Mutational analysis of a minibinder against a Bacillales receiver domain protein

The target was the cyclic-phosphate processing Receiver domain-containing protein from Bacillales.

Target sequence: MIHVYLDDYRACPKGFVLASNAEECKQLLDLETVGILSLDYDLGWAQPTGYEVVRHIVESGRYPEHIYLHTSSAAGRMQMYHMLSTNAPTNIQLHNGPMPDALLKEIADE

Starting binder sequence: SEIAERWARQLEPSPEGREILALVAEFARSDDPERRRSLRERAERLASGTQAEVAVRMLFALVERARAQQ

Predicted complex (target, then binder):
């Protein structure tokens, strides 16, 4: 089981696998068991957004156990949260915001 | 591919990572199932307990996918 951080510019937290774009993130979701996924929305000029990853999760039915949204884009966060919250099974822990510092420390210390 | 290059760049800085890349390249050229299994197992042992484990799995999966599409 791995933890995935989708971001094109921020430093990847310790204990996470970095996905720098939507395609890398989708590959990780297809081939690995993902515990925690934290999503950004804006992934660089002319790149698909984090919403592309959300669509892939919903279409495949392969959900991480925990999903966080660490984007600074309010519109992007709302778009991603709405799609996930309306489609995700009840056992999925969906969070409408970034990982708390205590969680980041816990994963870094594993 | 660009995805394969992304994972390869994670391995390039270390001597162990460069040995792993050589094993992936040999795996890509080999048709012998026994040789292919041996190369993969050796690469996985070199990466064991390190941050390279995911990169190794991704590279071998990408090579497998590319061969299956021929």

All structures and binding changes were predicted by a computational model, and none was measured.

The first design combined Trp7Tyr, Leu23Ala and Ala25Val. Binder Trp7, in helix 1, had hydrogen-bonded to target Gln27 and rested against Leu28, while the other two, in helix 2, had no lasting target contact. The mutations gave tighter predicted binding, and this design became the baseline. Tyr7 hydrogen-bonded to target Glu24, and binder Ile3, Arg6 and Val54 gained packing against target Glu24, Leu18 and Ile2, respectively. The smaller ring may have let the binder settle closer, although its effect was not isolated.

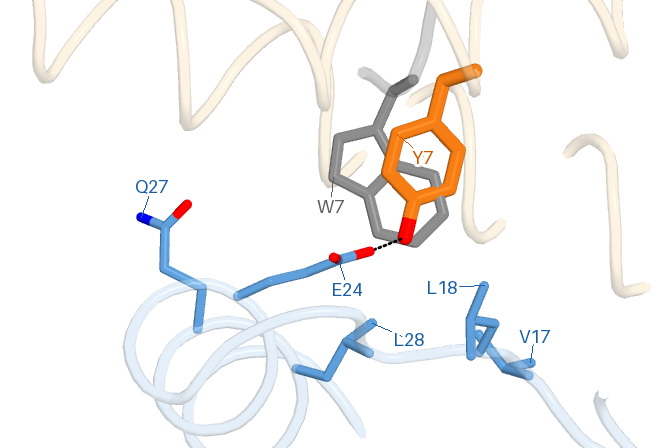
Trp7Tyr near target Leu18, Glu24, Gln27 and Leu28, with the old side chain gray, the new one orange and target residues blue. In every panel, a dashed line is a polar contact in that particular model; only those that persist from model to model count as bonds in the text.

The next design carried Ile3Ser, Thr50Ser and Met58Gly. Ile3 had leaned on target Glu24; in helix 4, Thr50 had grazed target Ile2 and Met58 had covered Gln27, Leu28 and Leu31. With these mutations, the binder likely ranked far below the baseline. No reliable binding arrangement emerged, plausibly because glycine left the target's leucines uncovered and loosened the helix, though the serines may have contributed.

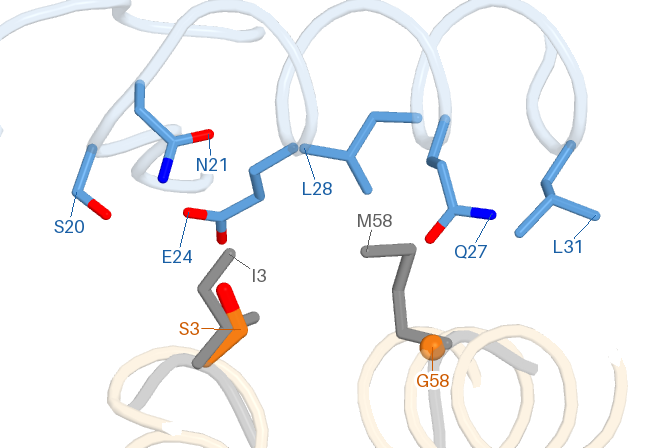
Ile3Ser and Met58Gly overlaid near target Glu24, Gln27, Leu28 and Leu31.

Ile3Val alone shortened the side chain lying against target Glu24. Once it was made, the modelled interaction was strengthened, and the baseline took on Val3. Valine kept the same packing, so the contacts did not explain the gain.

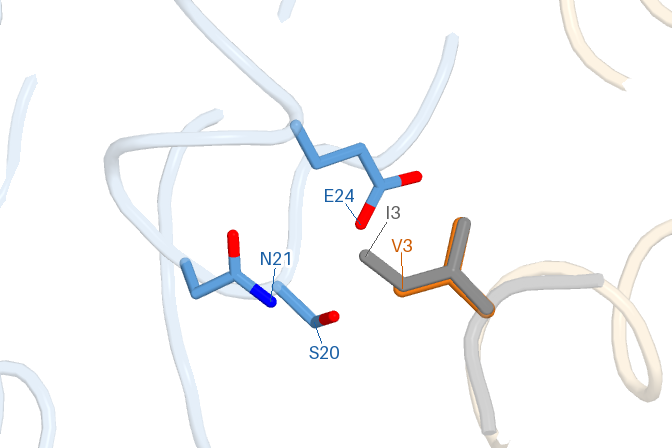
Ile3Val near target Ser20, Asn21 and Glu24.

Arg6Tyr, Met58Arg and Ala61Leu came together. Arg6 had formed a salt bridge with target Glu24 and held Leu18 through packing and a backbone hydrogen bond. Met58 had touched target Gln27 and Leu28, and Ala61 had touched Gln27. Predicted affinity fell sharply. The binder sat differently: Tyr6 kept the backbone bond and lay against target Glu24, Gln27 and Leu28, Arg58 reached target Ile2 and Glu32, and Leu61 had no stable partner. Removing one positive charge and adding another elsewhere may have driven the rearrangement.

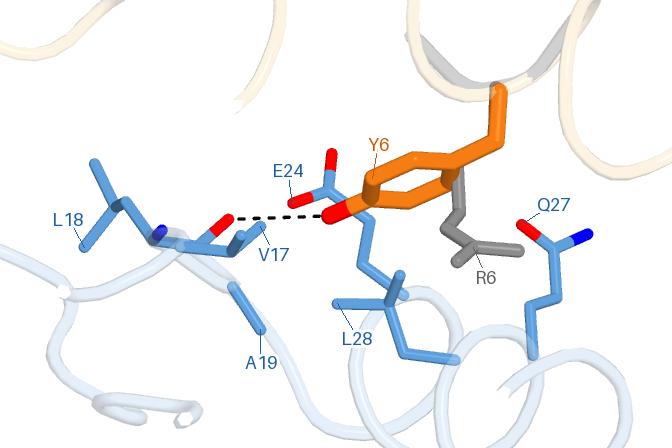
Arg6Tyr overlaid near target Leu18, Glu24, Gln27 and Leu28.

Arg6Met, Met58Ser and Ala61Gly altered the same contacts with target Leu18, Glu24, Gln27 and Leu28. Introducing them gave much looser predicted binding. The binder could not be placed reliably, perhaps because a salt bridge and nonpolar packing were removed together.

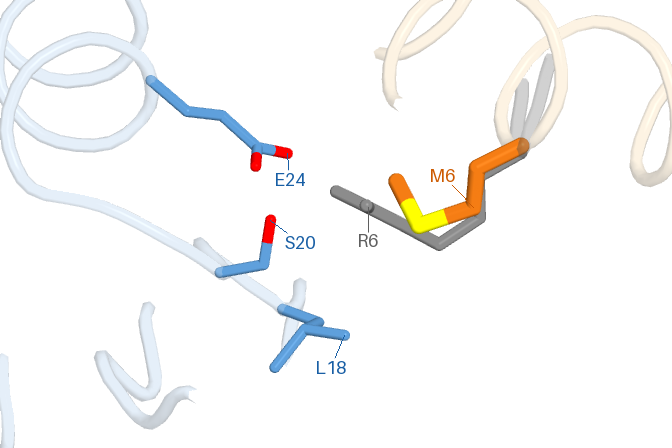
Arg6Met overlaid near target Leu18, Ser20 and Glu24.

Arg57Ile replaced the helix 4 residue that formed a salt bridge with target Glu32. The design likely ranked far below the baseline. No dependable complex was found, suggesting that this charge pair, which isoleucine cannot form, helped anchor the binder.

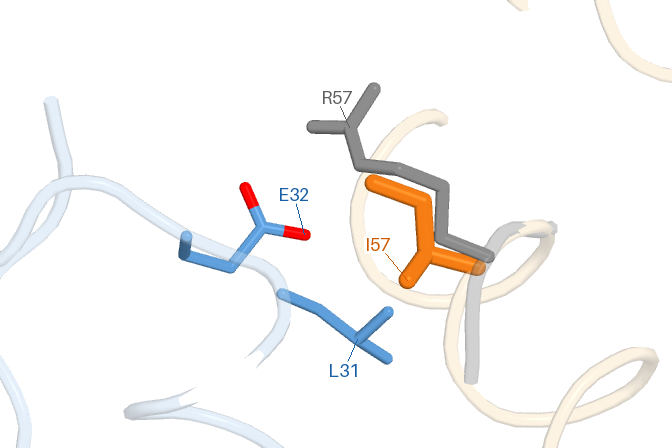
Arg57Ile overlaid near target Leu31 and Glu32.

Another design combined Arg57Tyr, Ala61Ser and Arg65Met. Arg57 had paired with target Glu32, Ala61 had met Gln27, and Arg65 had brushed Glu23 and Gln27. The modelled interaction was severely undermined. Placement became uncertain, consistent with the loss of two positive charges facing an acidic surface.

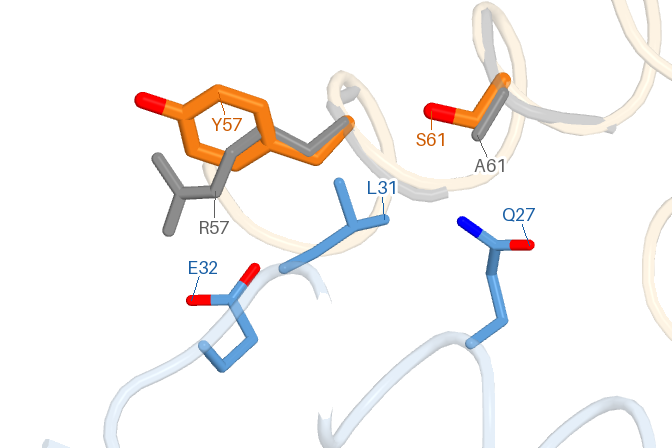
Arg57Tyr and Ala61Ser overlaid near target Gln27, Leu31 and Glu32.

Tyr7Leu, Ser48Gly and Val54Ala followed. In this baseline, Tyr7 only skimmed target Val17, Leu18, Glu24 and Leu28, loop residue Ser48 had no regular partner, and Val54 lay against target Ile2 and Glu32. Expected affinity dropped steeply, and no clear binding mode remained. The smaller side chains may have left gaps, or glycine may have made the loop too flexible.

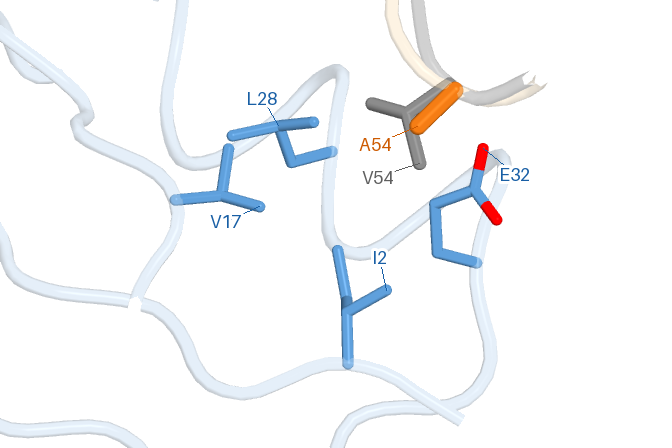
Val54Ala overlaid near target Ile2, Val17, Leu28 and Glu32.

Leu62His changed a helix 4 residue with no persistent target contact in the baseline. Predicted binding became much looser. His62 also stayed clear of the target, while binder Ala61 lost its packing against target Gln27 and Arg57 gained some against Glu32. The polar ring may have disturbed the helix's seating, but these small changes did not readily explain so large a loss.

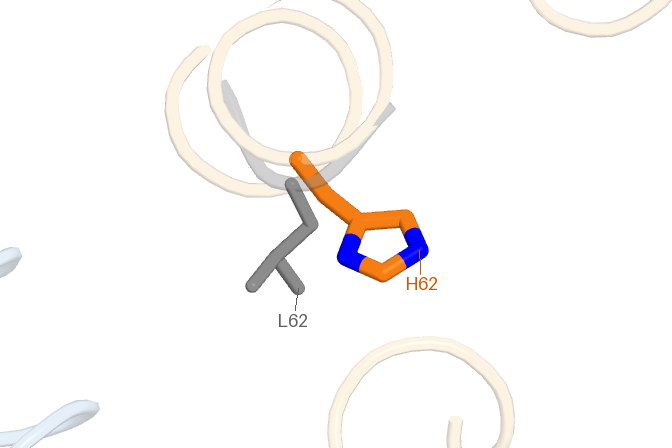
Leu62His, with no target residue near enough to be drawn.

Ala61Leu alone enlarged the residue resting on target Gln27. The binder likely ranked far below the baseline. It had no well-defined position on the target, suggesting that the added bulk fitted poorly in this sequence.

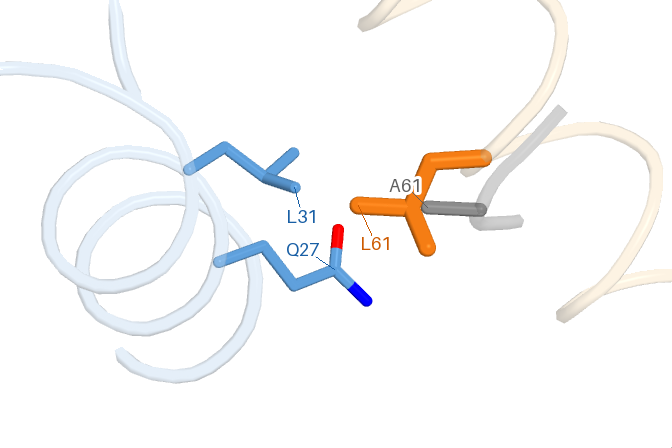
Ala61Leu near target Gln27 and Leu31.

Ala61Leu was then combined with Thr50Ile and Arg65Lys. Ala61 had rested on target Gln27, Thr50 had grazed Met1 and Ile2, and Arg65 had brushed Glu23 and Gln27. The modelled interaction was strengthened, and this design became the baseline. Ile50 packed against target Ile2, Leu61 spanned Gln27 and Leu31, and Lys65 formed a salt bridge with Glu23, although binder Arg6 lost its backbone bond to target Leu18. Since Leu61 alone had been unfavorable, one or both new contacts along helix 4 probably helped accommodate it.

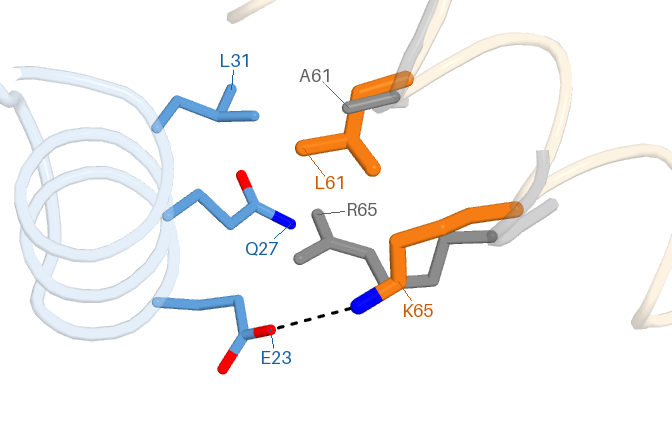
Ala61Leu and Arg65Lys near target Glu23, Gln27 and Leu31.

The next design carried Arg6Phe, Leu61Lys and Lys65Arg. Arg6 had engaged target Leu18, Ser20 and Glu24, Leu61 had covered Gln27 and Leu31, and Lys65 had paired with Glu23. Computed affinity fell sharply. The binder shifted, with Phe6 against target Glu24, Lys61 reaching Leu31 and Glu32, and Arg65 hydrogen-bonding to Gln27. Tyr7 lost its bond to target Glu24, and Ile50 and Val54 left target Ile2. The new salt bridge to Glu32 apparently could not offset these losses and those of two earlier charge pairs.

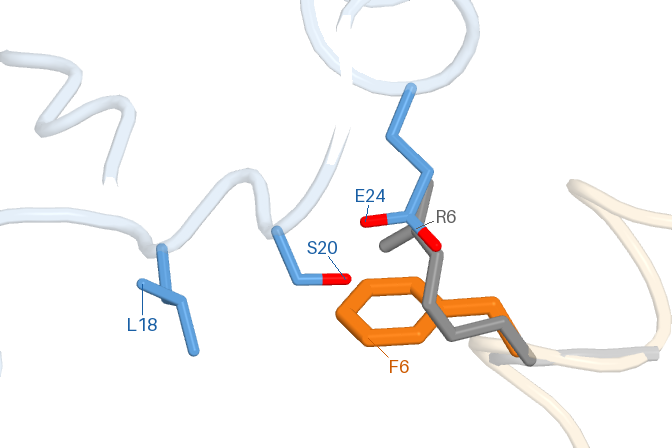
Arg6Phe overlaid near target Leu18, Ser20 and Glu24.

Met58Lys changed only the residue covering target Gln27, Leu28 and Leu31. It gave much looser predicted binding, with no trustworthy placement. Lysine resembles methionine in length, so the likely cost was burying a charge against the two leucines.

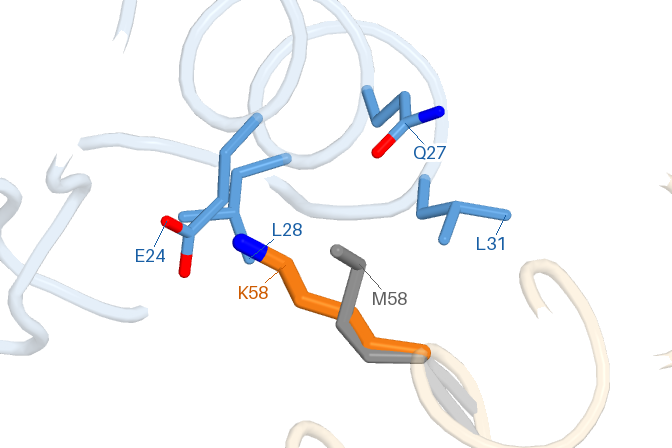
Met58Lys overlaid near target Gln27, Leu28 and Leu31.

Arg6Glu, Arg57Leu and Leu62Phe replaced the arginines paired with target Glu24 and Glu32 and a leucine that now grazed Gln27. The design likely ranked far below the baseline and yielded no convincing complex. Neither salt bridge could form, and Glu6 probably repelled target Glu24.

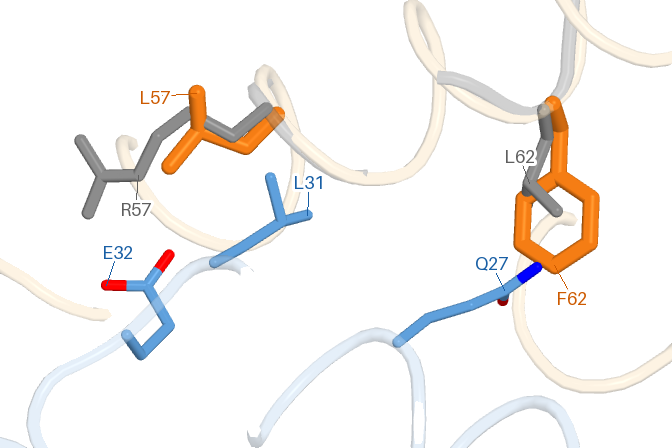
Arg57Leu and Leu62Phe overlaid near target Gln27, Leu31 and Glu32.

Leu61His altered the side chain spanning target Gln27 and Leu31. The modelled interaction was greatly undermined. His61 retained only Leu31, while binder Lys65 lost its bridge to target Glu23, Arg6 lost packing against Leu18, and Val54 gained Val17. The rigid, more polar ring may have displaced neighboring contacts.

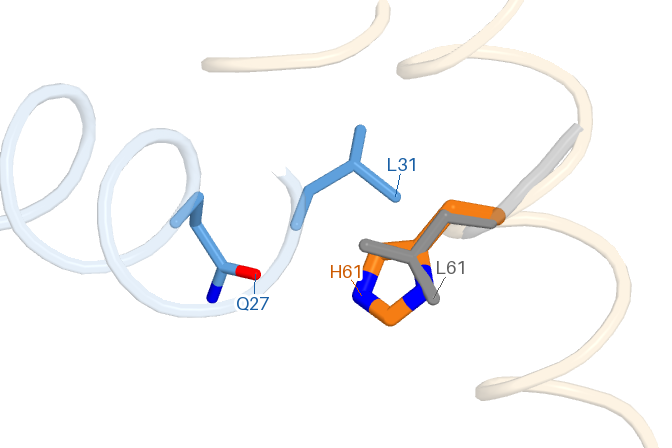
Leu61His overlaid near target Gln27 and Leu31.

Ala22Glu, at a helix 2 position without lasting target contact, accompanied Leu61Ala and Lys65Arg, which reverted residues touching target Gln27, Leu31 and Glu23. Predicted affinity dropped steeply. Glu22 stayed off the interface, Ala61 touched only target Leu31, and Arg65 bonded to Gln27 instead of Glu23. Reduced packing and the missing salt bridge were plausible causes, though an effect of Glu22 could not be excluded.

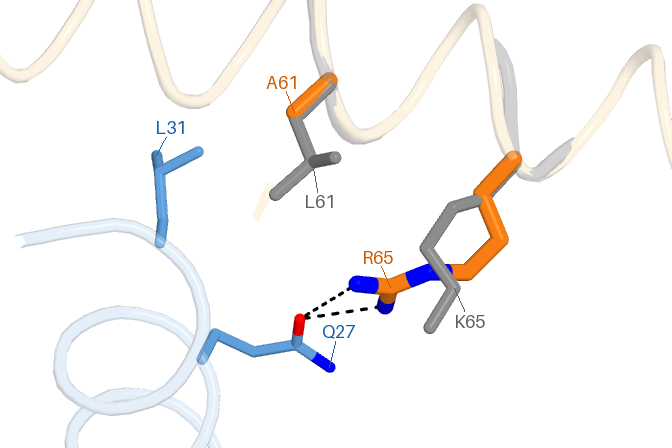
Leu61Ala and Lys65Arg overlaid near target Gln27 and Leu31.

Tyr7Leu, Val54Ala and Leu61Ala were made together. Tyr7 had hydrogen-bonded to target Glu24, Val54 had touched Ile2, and Leu61 had covered Gln27 and Leu31. Predicted binding was much looser. No reliable arrangement was found, probably because contacts were trimmed on both interface helices at once.

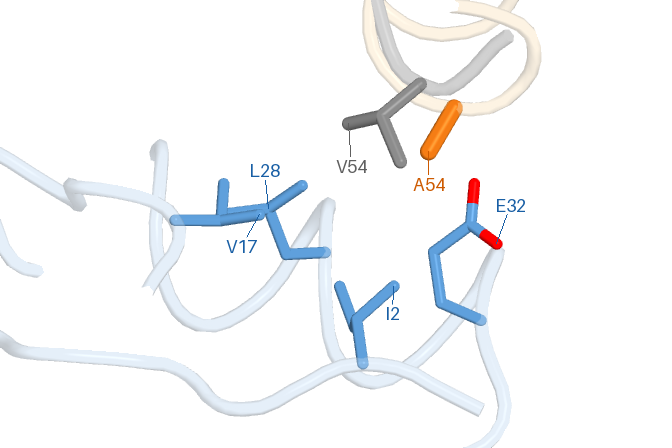
Val54Ala overlaid near target Ile2, Val17, Leu28 and Glu32.

The best design overall carried Ile3Val, Trp7Tyr, Leu23Ala, Ala25Val, Thr50Ile, Ala61Leu and Arg65Lys. It was predicted to bind far better than the starting design, and its interface was modelled with confidence.

Final binder sequence: SEVAERYARQLEPSPEGREILAAVVEFARSDDPERRRSLRERAERLASGIQAEVAVRMLFLLVEKARAQQ

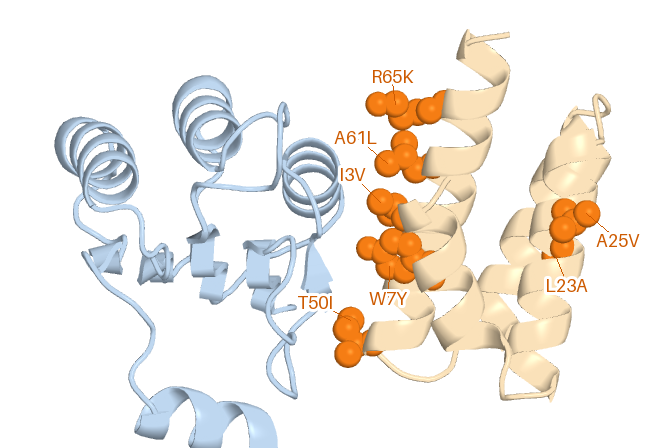
The final complex, with the target pale blue, the binder pale orange and side chains that differ from the start as orange spheres.

The predictions favored a nonpolar strip on helix 4, supported by positive charges facing the target's glutamates. Binder Met58 and Leu61 together covered target Gln27, Leu28 and Leu31, while the branched Ile50 and Val54 met target Ile2. Binder Arg6, Arg57 and Lys65 paired with target Glu24, Glu32 and Glu23, respectively, and a compact Val3 and hydrogen-bonding Tyr7 added contacts with Glu24. Single mutations supported Val3, Arg57, Met58 and Leu62, the last despite little direct contact. Leu61 was favored only alongside Ile50 and Lys65, and evidence for the other positions came from combined mutations. The predictions argued against removing the salt bridges, placing a charge or a very small residue at 58, introducing histidine at 61 or 62, and shrinking several interface side chains together.